Mutating a minibinder against a Janibacter PRC-barrel protein

The target is a PRC-barrel domain-containing protein from Janibacter: MKGKQMVVPDEGTSRALCRYLGRRVHSTDGRTLGVVADVLADARSGAVQWLVVRVAGMRPRYRTVPVNVSIEVRGRLVVPTSRHMLLAGPPVELGVALTSPDELRLRAHWTTH

The starting binder has 63 residues: MSRRVHVGLLFFPPPGVPREEFERRVREEAEEILRRGEFRFLIIAIEDEETRRPEYFERIELD

Folding the sequences together gives this model.
């Protein structure tokens, strides 16, 4: 018997999750940064805005990446940052909604590097 | 005015924890997140250790 039954609420949500969730994330130099662990979309439009990355390593650390800096290369997501710069960004926990100040801090971080 | 975003969460099983126990922990954590009142439901998935792909998708909501 297969495991737990999958329930997907709508086609747009399903496409966003299939496109991003679980995708490996690499820096532009090809090094592994982590895996997408959360996909955050605008509540009104449904457009994906942020990807939460579980940073490679033994400890569970999460950092948020704007989707618009990522590109898909050979089935992987590539982001123009290094592991150190990614870890220097604002930390986040899974399942926490982003407030307007959170998004401002994230935008500032990603603009300066 | 804060934005509300749709959440899809991927959980990573630690080595040596039985799958059924881990699934229970994930559900408890998802329900805890939902009790904060910022989301109506969550879609969760668990990484398969062999394939490294999200598996076991479930929609969770309170009530």
């Amino acid at each position: 018997m297969k495991g737990k039954q999958m329930v997907v609420p709508d086609e747009g949500t399903s496409r966003a999750l299939c496109r991003y969730l679980g995708r490996r994330v690499h820096s532009t130099d090809g090094r592994t940064l982590g895996v997408v662990a959360d996909v955050l979309a605008d509540a009104r439009s449904g457009a994906v805005q942020w990807l939460v990355v579980r940073v490679a390593g033994m400890r569970p650390r999460y950092r948020t990446v704007p989707v618009n800096v990522s590109i898909e290369v050979r089935g992987r997501l590539v982001v123009p940052t290094s592991r150190h710069m990614l870890l220097a960004g604002p930390p986040v926990e899974l399942g926490v909604a982003l407030t307007s100040p959170d998004e401002l801090r994230l935008r500032a971080h990603w603009t300066t590097h | 005015m804060s934005r509300r975003v749709h959440v899809g969460l991927l959980f990573f099983p630690p080595p040596g924890v039985p799958r059924e126990e881990f699934e229970r922990r994930v559900r408890e954590e998802a329900e805890e997140i939902l009790r904060r009142g910022e989301f109506r439901f969550l879609i969760i998935a668990i990484e398969d250790e062999e394939t490294r792909r999200p598996e076991y998708f479930e929609r969770i909501e309170l009530d």

The binder lays its first strand along the target strand carrying Ala37 and Asp38. Binder Leu9 rests against target Asp38, Leu94 and Gly95, binder Leu10 against target Leu21 and Ala37, and binder Arg3 forms a salt bridge with target Asp42. All structures and changes in binding here are computed, not measured. Each variant mutates the current lead, the best binder so far.

Carrying Met1 to Gln and Phe57 to Tyr, the binder is predicted to bind much like the starting design, which remains the current lead. Gln1 grazes target Thr99 and Ser100, where methionine has no lasting contact. Loop residue 57 trades packing against target Met6 for light contact with Met6, Val7 and Leu21, so neither mutation adds a firm interaction.

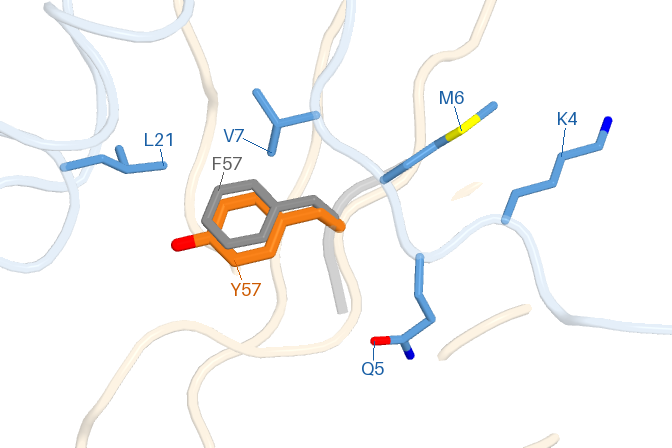
Binder Phe57 to Tyr, with the old side chain gray, the new one orange, and target residues including Met6, Val7 and Leu21 blue. Dashes in these pictures mark polar contacts in a single prediction; the text counts only contacts that most of the models share.

With Phe12 to Ser, binding is expected to decrease. The ring, just past the first strand, covers target Val35, Ala37 and Arg54. Serine is probably too small and polar to replace it, and the variant cannot be placed reliably on the target.

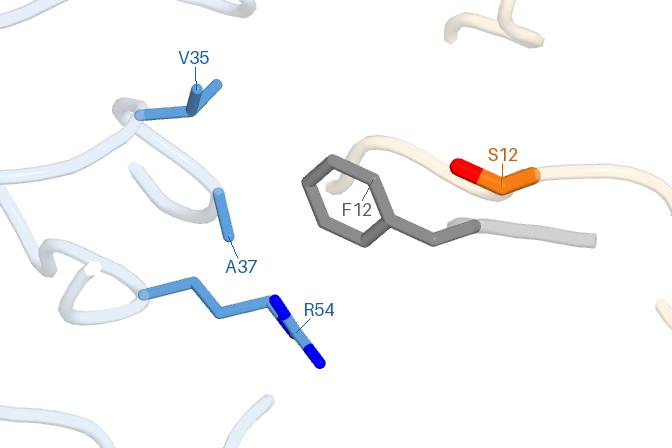
Phe12 to Ser, beside target Val35, Ala37 and Arg54.

The model estimates that Gly8 to Glu greatly diminishes binding. Gly8 sits in the first strand, brushing target Leu17, Leu21 and Ala37 through Val39. The variant has no dependable pose, suggesting that a charged side chain cannot fit this close, largely nonpolar seam.

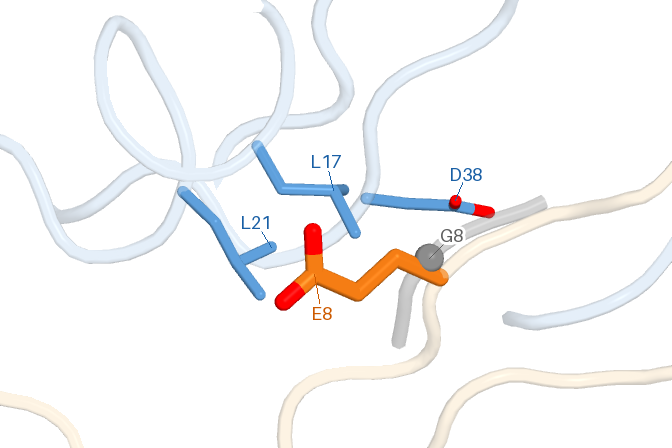
Gly8 to Glu, overlaid on the earlier pose near target Leu17, Leu21 and Asp38.

After Val5 to Ser and Leu10 to Pro, the binder is predicted to bind more loosely. In the first strand, Val5 skims target Leu40 through Ala43, while Leu10 adds to its packing a backbone hydrogen bond with target Ala37. Proline lacks an amide hydrogen and could disrupt strand pairing, but the pose is uncertain and either mutation may contribute.

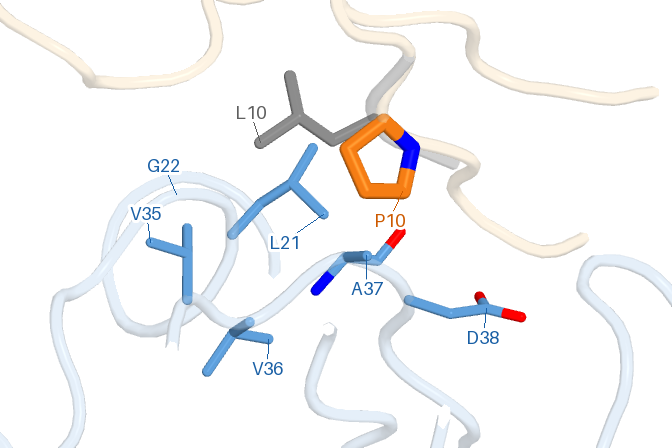
Leu10 to Pro, overlaid on the earlier pose near target Leu21 and Ala37.

The prediction for Ala45 to Arg places it below the current lead. Ala45, on the second strand, just reaches target Leu21. A long, charged side chain presumably suits that neighbor poorly, though no clear pose emerges to confirm it.

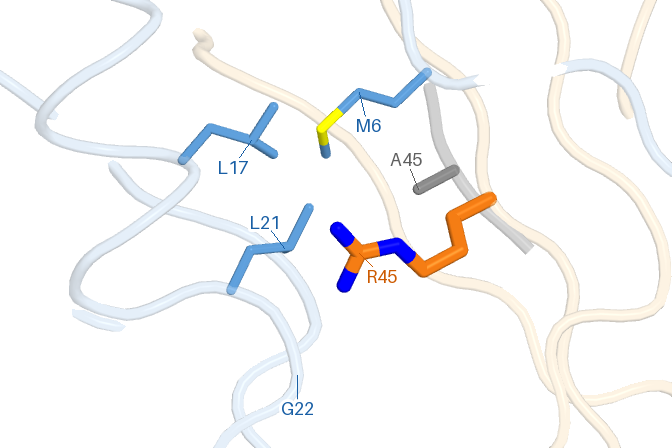
Ala45 to Arg, with target Met6, Leu17, Leu21 and Gly22.

In the Glu38 to Asp variant, predicted recognition of the target is better, making it the current lead. The shorter loop side chain gives up packing against target Ala97, and binder Arg4 now lies near the like charge of target Arg107. Neither change explains the gain.

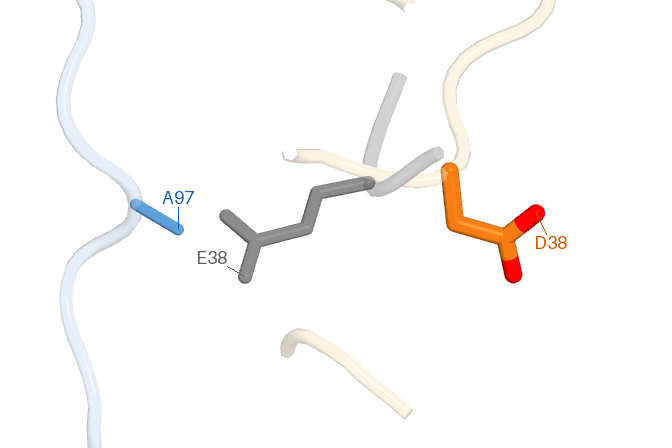
Glu38 to Asp, beside target Ala97.

Carrying Arg3 to Leu, the binder is predicted to bind worse than the current lead. Loop residue 3 loses its backbone hydrogen bond with target Ala43 and only grazes target Asp42 and Leu98. Binder His6 also loses a hydrogen bond to the backbone of target Gly95. New packing by binder Asp38 and Phe57, against target Ala97 and Leu21 respectively, apparently cannot compensate.

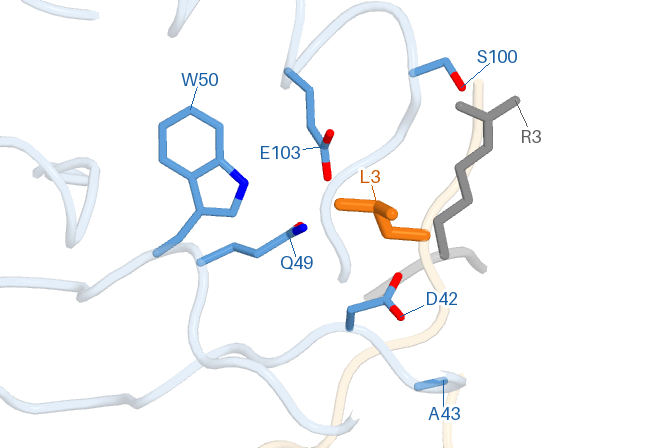
Arg3 to Leu, with target Asp42, Ala43 and Glu103.

With Arg3 to Val, binding is expected to fall sharply. Where arginine pairs its backbone with target Ala43, valine leaves the complex without a convincing arrangement. Both nonpolar replacements suggest that a long, positive side chain helps seat this loop beside target Asp42.

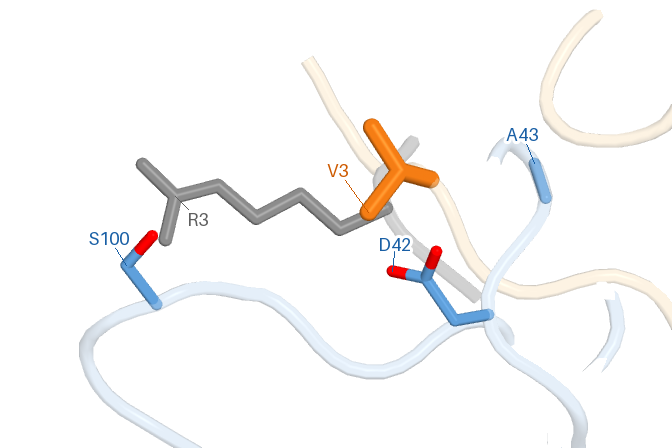
Arg3 to Val, with target Asp42, Ala43 and Ser100.

The model estimates that Phe39 to Leu boosts binding, so it joins Asp38 in the current lead. Neither side chain holds a lasting target contact from this loop, leaving the improvement unexplained.

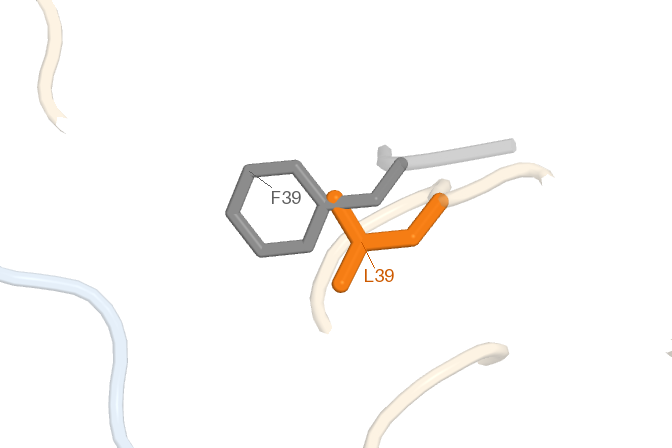
Phe39 to Leu, with no target residue near enough to draw.

After Arg59 to Glu, the binder is expected to bind far more loosely. Arg59, on the fourth strand, has no persistent target contact in the current lead, and glutamate merely brushes target Met6, Val7 and Pro9. The charge reversal may matter, but these contacts do not show how.

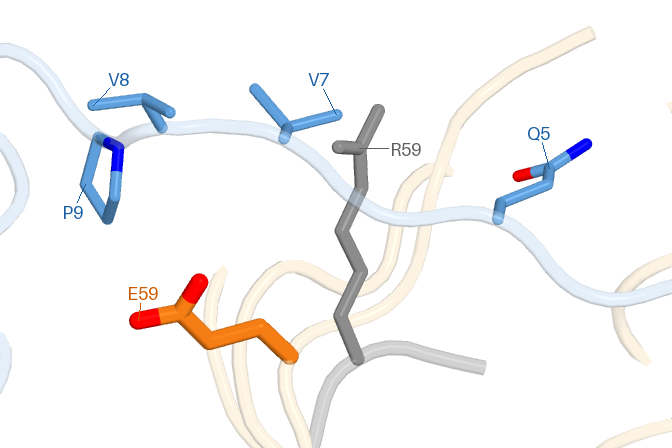
Arg59 to Glu, near target Gln5, Val7, Val8 and Pro9.

The prediction for Val7 to Ala puts it far below the current lead. This first-strand position keeps its backbone hydrogen bond and packing with target Val39, but loses Thr13 and Leu17 on the target helix. Strand pairing alone seems insufficient without a side chain that reaches the helix.

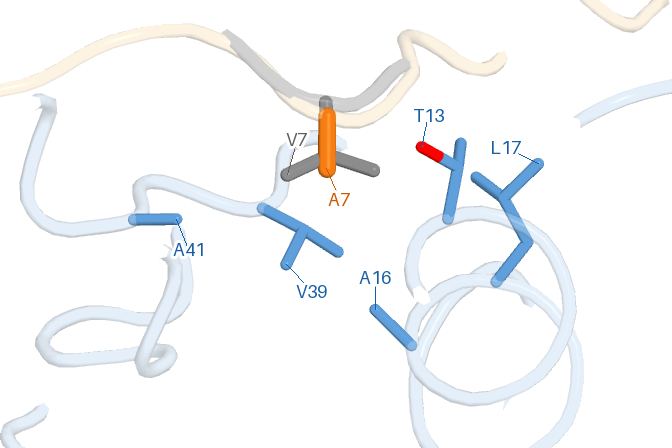
Binder Val7 to Ala, with target Thr13, Leu17 and Val39.

In the variant combining Leu9 to Phe and Ala45 to Leu, predicted recognition is much poorer. Leu9 fits against target Asp38, Leu94 and Gly95, and Ala45 lies by target Leu21. Both replacements add bulk, so crowding is plausible, but the pose is unresolved and their effects cannot be separated.

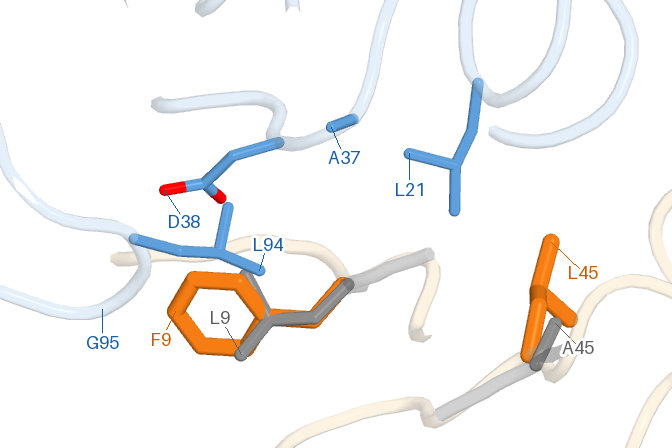
Leu9 to Phe and Ala45 to Leu, with target Leu21, Asp38, Leu94 and Gly95.

Carrying Leu10 to Ile, the binder is predicted to bind far worse. Leucine nestles against target Leu21 and Ala37, whereas its isomer yields no reliable pose. Size and hydrophobicity hardly change, so branching next to the backbone is the likely problem.

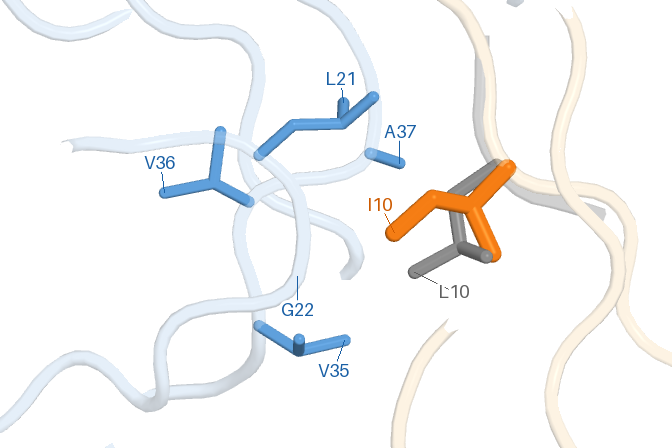
Leu10 to Ile, beside target Leu21, Val35 and Ala37.

With Ile33 to Asn, binding is expected to drop steeply. Ile33 leans from the binder's helix onto target Gly95, which asparagine scarcely reaches. Binder Phe12 also loses target Val35, although binder Ile43 gains target Pro9. A polar residue probably braces this edge less well.

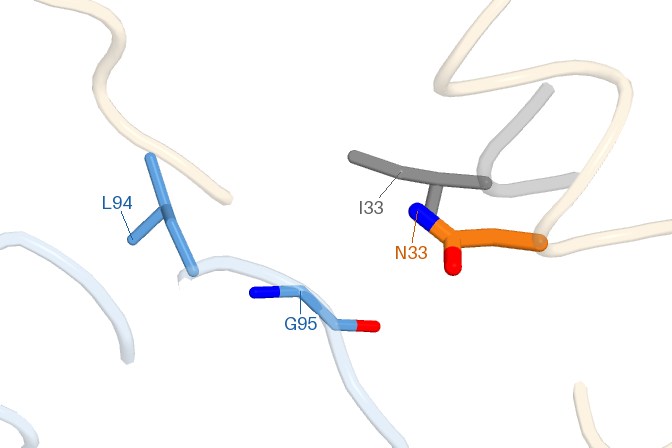
Ile33 to Asn, beside target Leu94 and Gly95.

The model estimates that Met1 to Gln with Gly8 to Tyr severely diminishes binding. Met1 has no regular partner, while Gly8 in the current lead forms a backbone hydrogen bond with target Val39. The variant's placement is uncertain. Given the earlier glutamate result, bulk at position 8 is the likelier cause, though tyrosine is not tested alone.

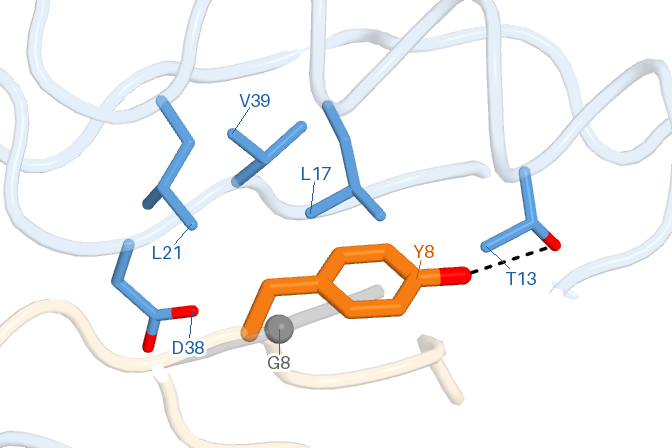
Gly8 to Tyr, with target Leu17, Leu21 and Val39.

After Arg4 to Trp and Tyr56 to Phe, the binder is predicted to bind more tightly, and both mutations enter the current lead. Arg4, in the first strand, forms salt bridges with target Asp42 and Glu103 and touches target Gln49 and Trp50, but sits near positive Arg107 on the target. Tryptophan packs against the first four, adds target Ala41 and Leu98, and hydrogen-bonds to Glu103. Binder Arg3 takes over both salt bridges, along with the proximity to Arg107. Loop residue Phe56 meets target Lys4, where tyrosine has no stable contact. Broader packing with charge pairing preserved could explain the gain, but neither mutation can be credited alone.

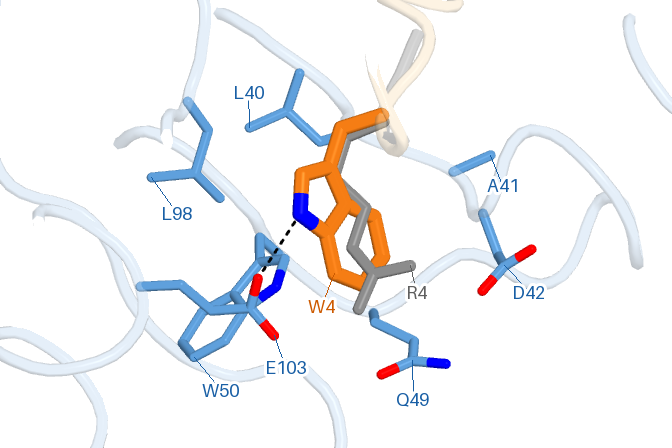
Arg4 to Trp, among target Ala41, Asp42, Gln49, Trp50, Leu98 and Glu103.

The prediction for Phe41 to Thr places it far below the current lead. Neither residue engages the target steadily from this loop. Yet binder Glu47 and Arg52 lose their salt bridge and hydrogen bond with target Arg24, and binder Phe56 leaves target Lys4, while binder Val5 gains packing against target Ala41. The ring may support the fold that positions these residues.

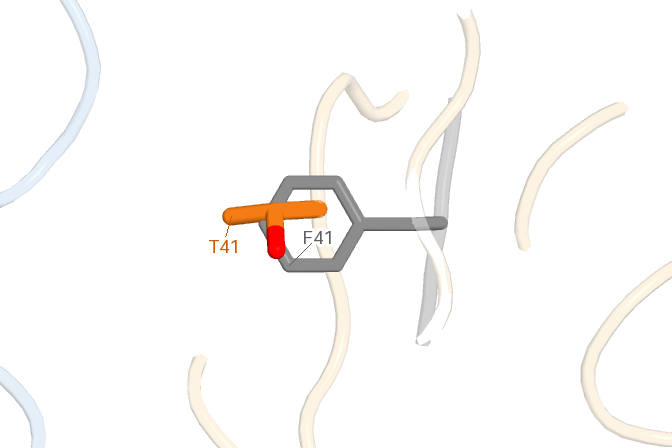
Phe41 to Thr, with no target residue near enough to draw.

The best design carries Arg4 to Trp, Glu38 to Asp, Phe39 to Leu and Tyr56 to Phe, and is predicted to bind far better than the start, through a confidently modelled interface: MSRWVHVGLLFFPPPGVPREEFERRVREEAEEILRRGDLRFLIIAIEDEETRRPEFFERIELD

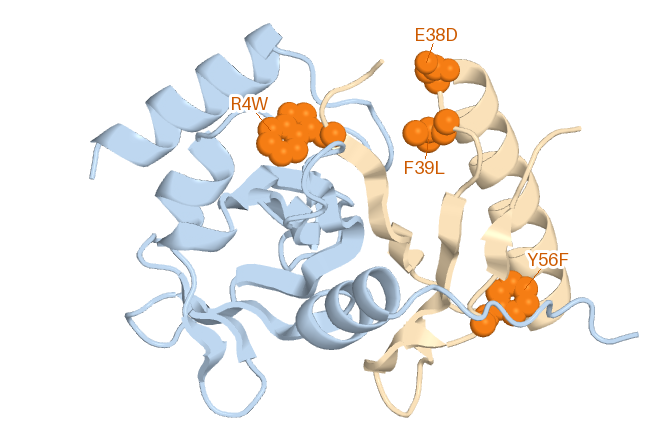
The final complex, with the target pale blue, the binder pale orange and the mutated side chains as orange spheres.

The predictions favor a binder strand whose backbone pairs with target Ala37, Val39, Ala41 and Ala43, with closely fitted side chains along it. On the binder, that means glycine at 8, valine at 7 to reach the target helix, leucine at 10 and probably 9, and a large nonpolar residue such as phenylalanine at 12. Near target Asp42 and Glu103, they favor arginine at 3 beside tryptophan at 4, the latter tested only together with Phe56. Hydrophobic Ile33 and Phe41 appear to support the binder's fit, while its Asp38 and Leu39 are preferred for reasons the contacts leave open.

The predictions argue against bulk at binder position 8, isoleucine at 10, small side chains at 7 or 12, aliphatic residues at 3, polar ones at 33 or 41, arginine at 45 and charge reversal at 59. Even conservative mutations, or ones away from the target, can carry a large predicted cost.